Changes to a minibinder against a thioredoxin family protein

The starting design was an 88-residue helical minibinder set against a thioredoxin family protein from the Bacteroidota/Chlorobiota group. All structures here were modelled, and each change's effect on binding was computed rather than measured.

Target sequence: MKTIKLSAAVLIFLTAFTTARSQNSVGFDAGLKEAKSSGKMVLLDVYSDSDNWSKKMDAEVLSTERVKSALSGIVFIRLNIDQSGKYNYNGKSYSTSELAKLFGGTGYPSFSFMNPDGSIIKFKYNGDEVINISGFISEEDFTEMIDFFKSGNYKSTDLSTIFTN

Starting binder sequence: GEEEAKELIKELFGNQPLSDEEFDELIELVNELKKVFKEEVEKHGGIPEEYNEEEQEIIKKMKKIAFKYLGPQQLKILMEIVEMFFLE

Folding the sequences together gives this model.
């Protein structure tokens, strides 16, 4: 008697469809290791597949050649809040939701920058010192934000001053 | 009207974790801005080209609530809704 079974080819095909669709992005643990060894700054994108603004960000901004070029020399990490996982940060293990909360937890998409050692960069935005910026950011503003952090301007200048109004 | 505008503002925030208290505070600031704007229009004899210092301070408070959840382009949309439906 023979039972109906999924072929190995179908299983391999399904596995191939789960390959990460990143714009030069890497996993959280691997990205922090790369940042430390290379001396590169980190950009963390915390997003949700069920969030329309996160979907718009992916489609209109993060996928563009201009943003890919701006991210050159930056370790780009993406954290999908809808995906369960365990992540290592500062000697502790975190779930996806716990990790997202450490980086602001105010909404999606959310963007944070880190020093090469994994410490969170605090910056001024609209007069306050914050650790993240949430919501949709246009291709132009996102590119300018990346350059703003790369140049070190966040140390002396409020991020809101560089956005187009 | 203004009730439809409040619904548009809620839709702009979408799934962001804005509390009911934060939303109510935002609407209170919008109504405060409406009042000050009306007084300035009456004093000026028409719509001024720029917000005065008091109006700018109210807008700054509105943005302190909103920027936790909304990016720069979404903040522009928020102000457009406010201007169109409350500040006529």
């Amino acid at each position: 008697m023979k039972t109906i079974k999924l072929s190995a080819a179908v299983l391999i095909f399904l596995t191939a469809f789960t390959t990460a669709r990143s714009q030069n992005s890497v996993g959280f643990d691997a990205g922090l290791k790369e940042a430390k060894s290379s001396g590169k700054m980190v950009l963390l994108d915390v997003y949700s597949d069920s969030d329309n603004w996160s979907k718009k960000m992916d489609a209109e901004v993060l996928s563009t050649e201009r943003v890919k070029s701006a991210l050159s020399g930056i370790v780009f990490i993406r954290l999908n809040i809808d995906q369960s996982g365990k992540y290592n940060y500062n000697g502790k293990s975190y779930s996806t939701s716990e990790l997202a909360k450490l980086f602001g937890g105010t909404g999606y998409p959310s963007f944070s920058f880190m020093n090469p050692d994994g410490s969170i960069i605090k910056f001024k935005y609209n007069g306050d010192e914050v650790i993240n910026i949430s919501g949709f950011i246009s291709e132009e503003d996102f590119t300018e934000m990346i350059d703003f952090f790369k140049s070190g301007n966040y140390k002396s200048t409020d991020l809101s001053t560089i956005f187009t109004n | 009207g203004e009730e439809e505008a409040k619904e548009l503002i809620k839709e702009l925030f979408g799934n962001q974790p804005l509390s009911d208290e934060e939303f109510d505070e935002l609407i209170e600031l919008v109504n405060e801005l409406k009042k000050v704007f009306k007084e300035e229009v009456e004093k000026h004899g028409g719509i001024p080209e720029e917000y005065n210092e008091e109006e700018q301070e109210i807008i700054k408070k509105m943005k302190k609530i909103a920027f936790k959840y909304l990016g720069p382009q979404q903040l522009k949309i928020l102000m457009e809704i406010v201007e169109m439906f409350f500040l006529e």

The binder lay mostly against target loops. Its Leu12, Gln16 and Pro17, in and just after helix 1, met the target's Trp53 and Thr106 to Tyr108. From helix 3, Lys64, Phe67, Lys68 and Tyr69 reached the target's Tyr125, Asn126, Asp128, Thr106 and Ser134. The binder then turned at Gly71 into helix 4, which faced the target's Trp53, Gly135 to Ser138, Asp141 and C-terminal tail. Each mutant was built from and compared with the baseline, the best design up to that point.

The first mutant changed lysine 64 to valine, phenylalanine 67 to glutamate and lysine 76 to histidine, and was predicted to diminish binding greatly. Lys64 had formed a salt bridge with the target's Asp128, Phe67 had rested on its Tyr125, Asn126 and Asp128, and Lys76 on its Asn165. No reliable complex emerged. Removing a positive charge and adding a negative one beside that aspartate may have been costly.

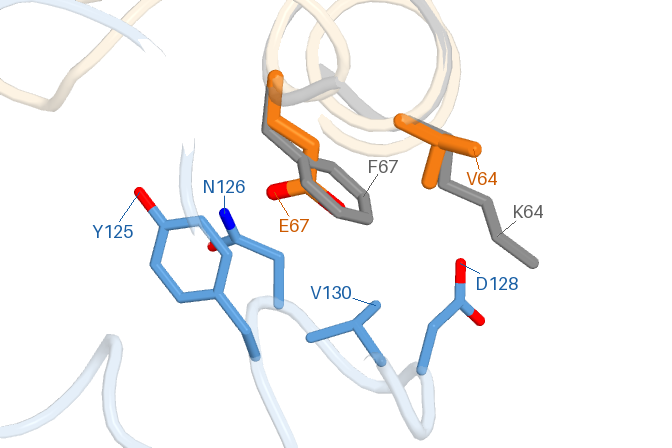
Lysine 64 to valine and phenylalanine 67 to glutamate, overlaid on the baseline pose near target Tyr125, Asn126 and Asp128, with old side chains gray, new ones orange and target residues blue. The close-ups each come from a single predicted structure, whose polar contacts are dashed; the description keeps to bonds found in a majority of the models.

Changing glutamine 16 to valine, tyrosine 69 to glutamate and glutamine 74 to tyrosine was predicted to diminish binding severely. The glutamines had hydrogen-bonded to the target backbone, Gln16 at Tyr108 and Gln74 at Phe136, while Tyr69 leaned on the target's Thr106. The mutant could not be placed confidently, perhaps because neither replacement could reproduce the glutamine bonds.

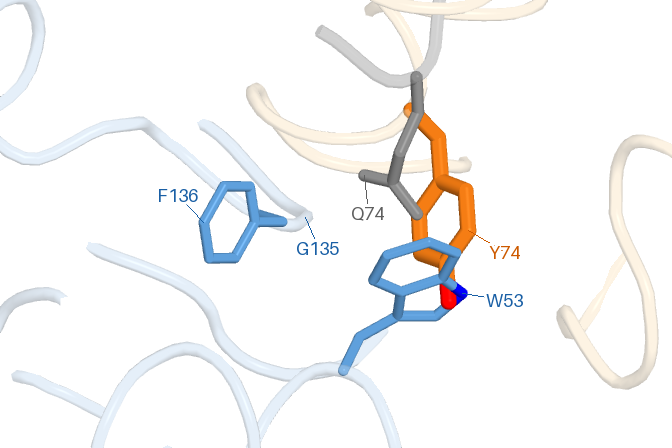
Glutamine 74 to tyrosine, overlaid on the baseline pose near target Trp53, Gly135 and Phe136.

Proline 72 to lysine, on its own, was predicted to diminish binding sharply. At the start of helix 4, the proline had sat against the target's Ile137 and Phe163, and without it the binding mode became uncertain. A long, charged side chain probably suited this hydrophobic spot poorly, and the proline's rigidity may also have helped start the helix.

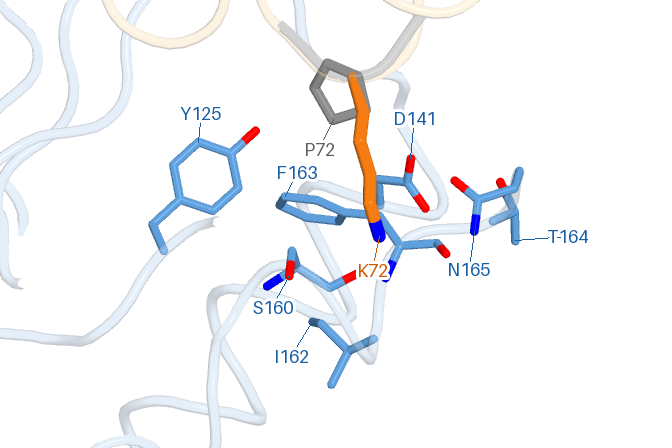
Proline 72 to lysine, overlaid on the baseline pose near target Tyr125, Asp141 and Phe163.

Glutamine 16 to tryptophan, leucine 70 to serine, glycine 71 to leucine and proline 72 to tryptophan were together predicted to diminish binding greatly. Leu70 had only grazed the target, but Gly71 had made a backbone-to-backbone hydrogen bond with its Ser134. No dependable pose resulted. Bulky replacements for the glycine and proline may have crowded this close approach.

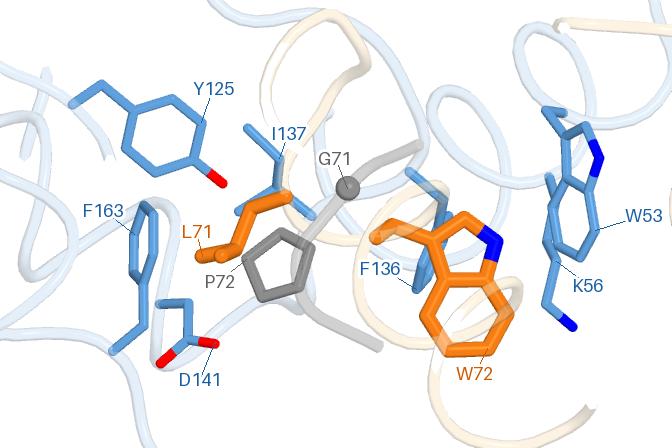
Glycine 71 to leucine and proline 72 to tryptophan, overlaid on the baseline pose near target Phe136, Ile137 and Phe163.

A mutant with phenylalanine 67 to glutamate, tyrosine 69 to phenylalanine and leucine 70 to phenylalanine was predicted to diminish binding. Glu67 hydrogen-bonded to the target's Asn126 but gave up the ring's packing and brought a like charge close to its Asp128. Phe69 lost the hold on the target's Thr106, and Phe70 remained peripheral. New hydrogen bonds from the binder's Gln16, Lys64 and Lys76 apparently did not make up for this, or for weaker contacts at its Pro72 and Gln73.

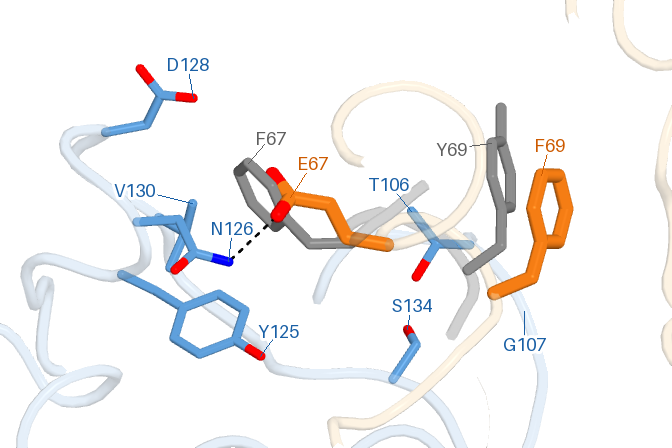
Phenylalanine 67 to glutamate and tyrosine 69 to phenylalanine, with target Thr106, Asn126 and Asp128.

Phenylalanine 67 to tyrosine was predicted to boost binding. The ring still lay on the target's Tyr125, Asn126 and Asp128, and the added hydroxyl could now hydrogen-bond to that aspartate. Keeping the aromatic packing while giving the acid a partner was the likely benefit. This mutant became the baseline.

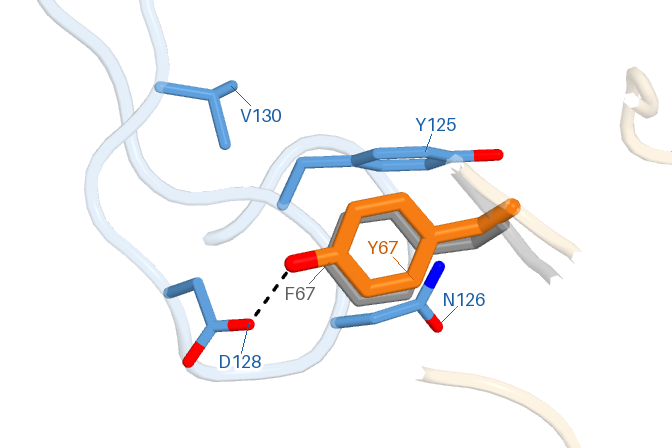
Phenylalanine 67 to tyrosine, with target Tyr125, Asn126, Asp128 and Val130.

Changing leucine 12 to methionine, asparagine 15 to aspartate and glycine 71 to isoleucine was predicted to diminish binding drastically. Leu12 had rested on the target's Trp53, and Asn15 had hydrogen-bonded to the backbone of its Ser50. The mutant found no convincing position. Aspartate cannot donate a hydrogen bond as asparagine does, and isoleucine may have strained the turn at Gly71, but these effects were not separated.

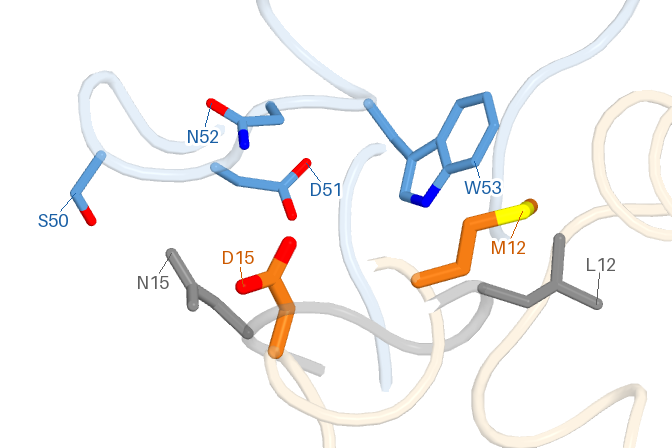
Leucine 12 to methionine and asparagine 15 to aspartate, overlaid on the baseline pose near target Ser50, Asp51 and Trp53.

In helix 4, proline 72 to leucine, glutamine 73 to serine and glutamine 74 to alanine were predicted to diminish binding heavily. Pro72 had touched the target's Phe163, Gln73 had hydrogen-bonded to its Ser138 and Asp141, and Gln74 had engaged its Trp53 and Phe136. The complex could no longer be modelled with confidence. Serine and alanine were probably too short to replace the glutamines.

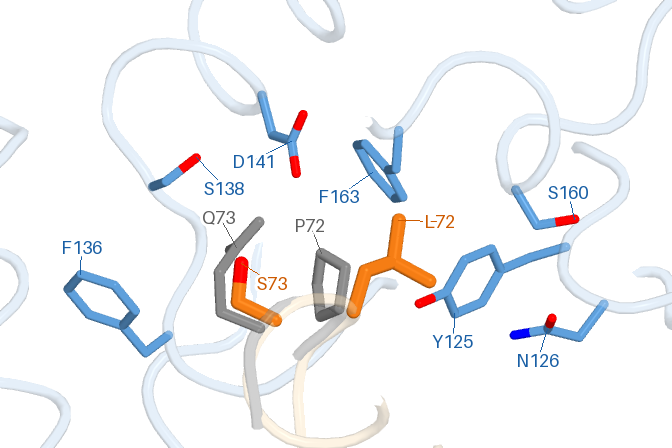
Proline 72 to leucine and glutamine 73 to serine, overlaid on the baseline pose near target Ser138, Asp141 and Phe163.

Glutamate 2 to leucine, glutamate 28 to lysine and leucine 70 to isoleucine were predicted to boost binding. Only position 70 met the target, where isoleucine brushed Trp53 as well as Ser134 and Gly135. The binder's Gln16 gained a hydrogen bond to the target's Asp51 and packing on its Trp53, and Tyr67 reached the target's Val130. Lost were Lys64's salt bridge, Leu12's backbone bond to target Trp53 and Pro17's contact with target Thr106. The interface seemed to have resettled, with no one change clearly responsible, and all three were carried forward.

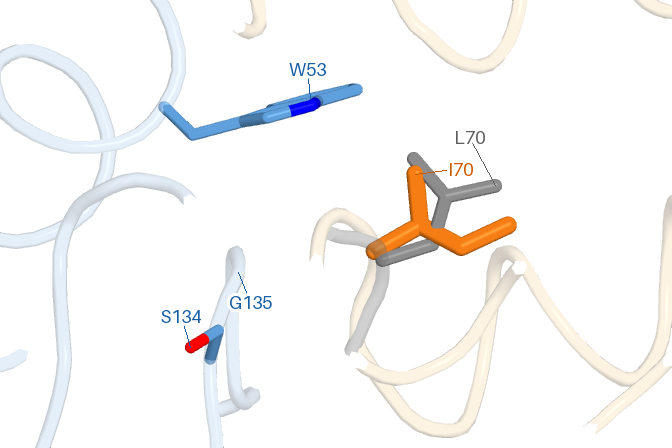
Leucine 70 to isoleucine, with target Trp53, Ser134 and Gly135.

Glutamate 40 to aspartate was predicted to leave binding about the same. Neither acid made lasting contact with the target from this helix 2 position, and the baseline stood.

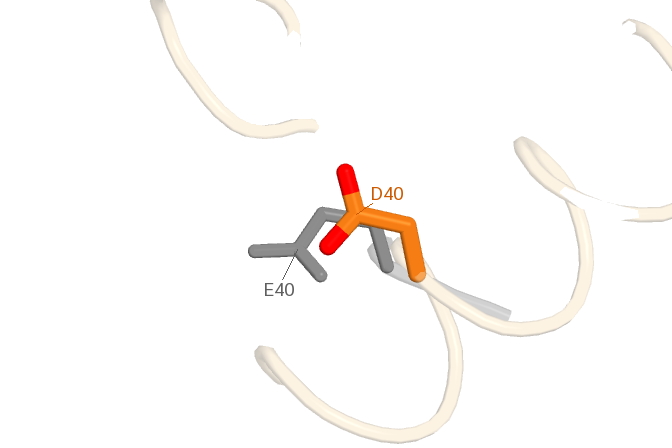
Glutamate 40 to aspartate, with no target residue close enough to draw.

Glutamate 7 to lysine, histidine 44 to leucine and asparagine 52 to serine were predicted to have little effect on binding. All three positions lay off the interface before and after, and the changes were not kept.

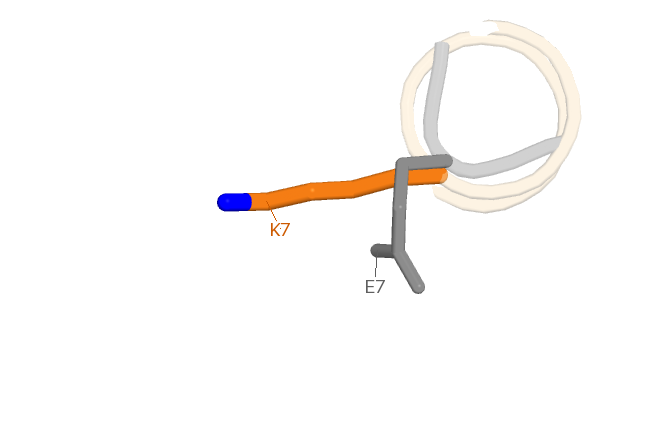
Glutamate 7 to lysine, with no target residue nearby.

The mutant combining tyrosine 67 to tryptophan, glycine 71 to asparagine, glutamine 73 to glutamate and lysine 76 to leucine was predicted to diminish binding greatly. Tyr67 had hydrogen-bonded to the target's Asp128, Gly71 to its Ser134 and Lys76 to the backbone of its Asn165, while Gln73 by now made only light contact. No trustworthy pose was found. Losing the hydroxyl, the amine and the glycine's compactness could each have contributed.

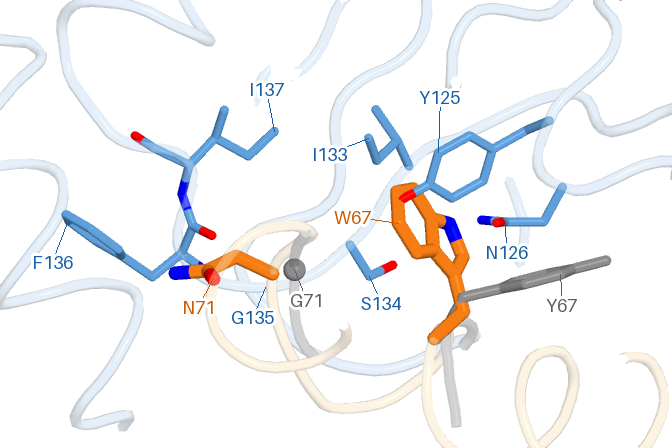
Tyrosine 67 to tryptophan and glycine 71 to asparagine, overlaid on the baseline pose near target Tyr125, Asn126 and Ser134.

Glutamine 16 to methionine, lysine 60 to threonine and tyrosine 69 to glutamine were predicted to diminish binding steeply. Gln16 had linked the target's Asp51 and Tyr108 through hydrogen bonds, Tyr69 had covered its Gly107, and Lys60 had only skirted the interface. The mutant's placement was unreliable. Methionine resembles glutamine in size but lacks the amide, which may have mattered, as may the missing ring at position 69.

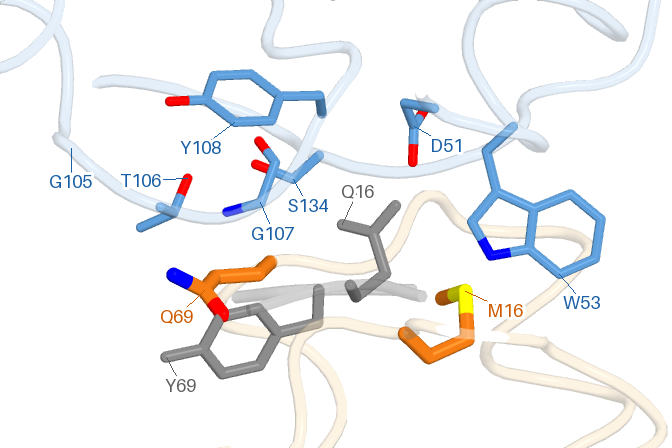
Glutamine 16 to methionine and tyrosine 69 to glutamine, overlaid on the baseline pose near target Asp51, Gly107 and Tyr108.

Changing leucine 12 to alanine, proline 17 to arginine, lysine 63 to arginine and proline 72 to valine was predicted to diminish binding severely. Leu12 and Lys63 had been marginal contacts, whereas Pro17 lay on the target's Gly107 and Pro72 on its Phe163. The prediction settled on no clear complex. Losing the prolines plausibly cost both close packing and backbone rigidity.

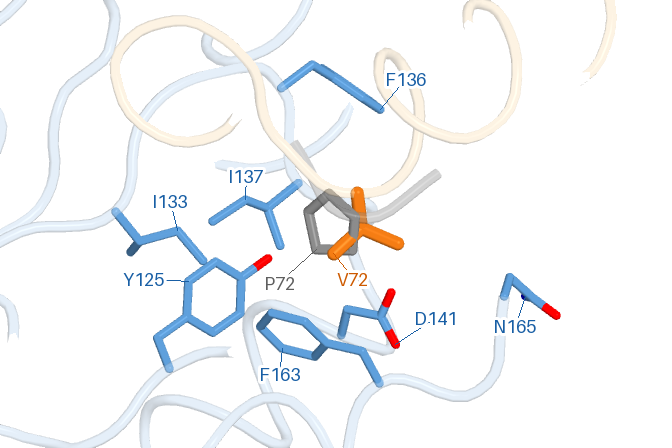
Proline 72 to valine, with target Tyr125, Ile137 and Phe163.

Asparagine 31 to leucine, lysine 60 to glutamine, tyrosine 67 to arginine and isoleucine 70 to asparagine were predicted to diminish binding greatly. Of these, only Tyr67 had made substantial contact, and the mutant's pose was left uncertain. Arginine could in principle pair with the target's Asp128, but might not replace a ring lying across its Tyr125 and Val130. The polar residue at position 70 may also have unsettled the turn.

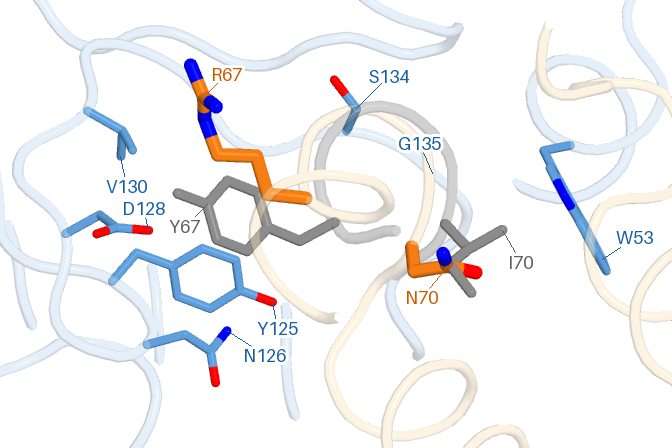
Tyrosine 67 to arginine and isoleucine 70 to asparagine, overlaid on the baseline pose near target Trp53, Tyr125 and Asp128.

Leucine 12 to tryptophan, lysine 63 to arginine and lysine 64 to tryptophan were predicted to diminish binding sharply. Leu12 had just reached the target's Trp53 and Lys63 its Asn126, while Lys64 lay against its Asp128. No credible pose remained. These modest contacts did not readily explain so large a loss, though the tryptophans may have been too bulky.

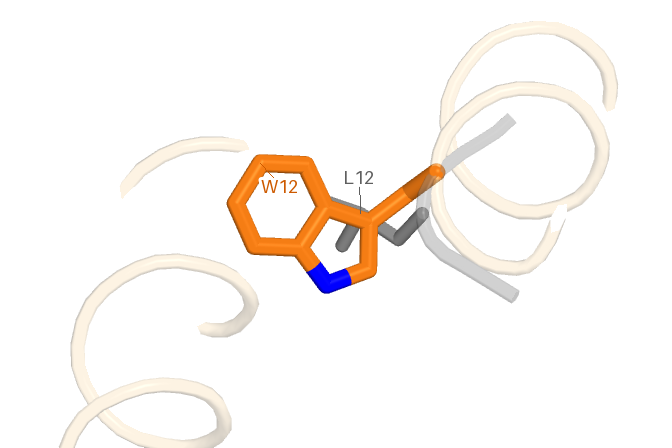
Leucine 12 to tryptophan, overlaid on the baseline pose, with no target residue in range.

Glutamate 57 to alanine was predicted to leave binding essentially unchanged. This helix 3 position had no steady partner on the target with either side chain, and the baseline was retained.

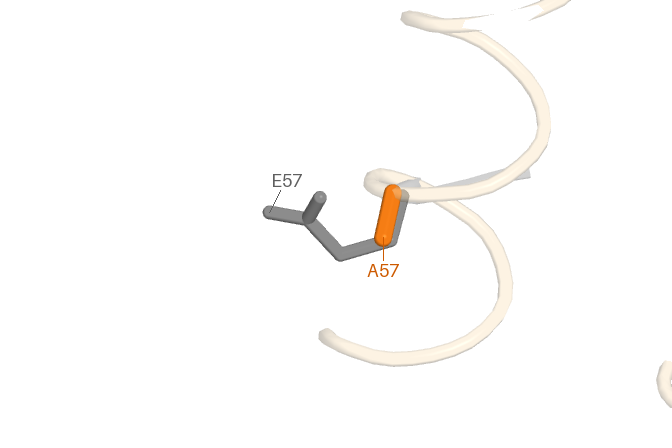
Glutamate 57 to alanine, with no target residue nearby.

Glutamate 7 to lysine, isoleucine 47 to valine, glutamate 57 to alanine and phenylalanine 86 to leucine were together predicted to boost binding. None made steady contact with the target, though the binder's Pro17 newly rested on the target's Tyr108. The changes at 7 and 57 had appeared earlier in neutral mutants, so the effect was presumably indirect and its source remained unclear. All four were kept.

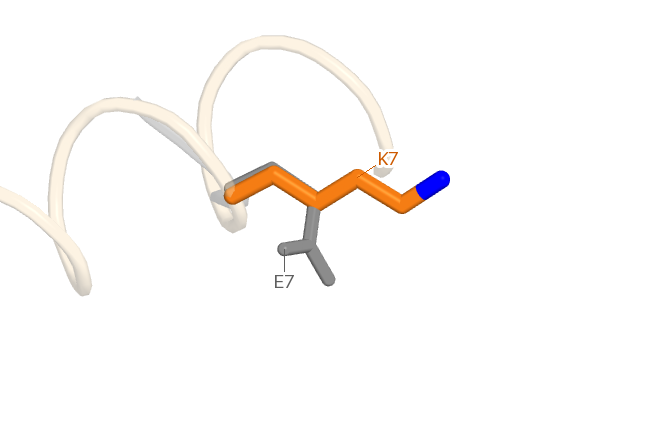
Glutamate 7 to lysine, with no target residue close enough to draw.

That mutant was the best design overall, with a confidently modelled interface and far better predicted binding than the start. It carried Leu2, Lys7, Lys28, Val47, Ala57, Tyr67, Ile70 and Leu86.

Final binder sequence: GLEEAKKLIKELFGNQPLSDEEFDELIKLVNELKKVFKEEVEKHGGVPEEYNEEEQAIIKKMKKIAYKYIGPQQLKILMEIVEMFLLE

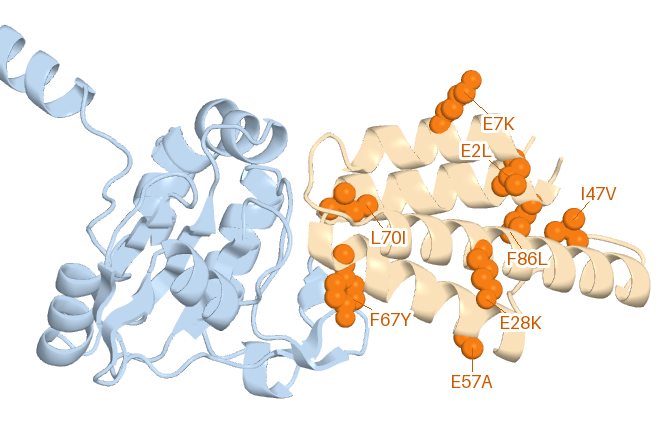
The final complex, with the target pale blue, the binder pale orange and side chains that differ from the start as orange spheres.

The predictions favored tyrosine at binder position 67, its ring on the target's Tyr125, Asn126 and Val130 and its hydroxyl toward Asp128, with Lys64 alongside. They favored proline at 72 against the target's Phe163, preceded by a hydrophobic residue at 70 and by glycine at 71, whose backbone joined that of Lys68 in bonding to the target's Ser134. Along the target's Ser50 to Trp53 and Thor106 to Tyr108 stretches, the favored binder residues were the amides Asn15 and Gln16, with Pro17 and Tyr69 supplying rings for packing. Gln74 on the target's Trp53 and Lys76 on its Asn165 completed the interface. The predictions argued against an acid facing the target's Asp128, bulk in the binder's turn, and loss of its interface amides or prolines. Only positions 67 and 72 among these were tested singly, so the other preferences remained tentative.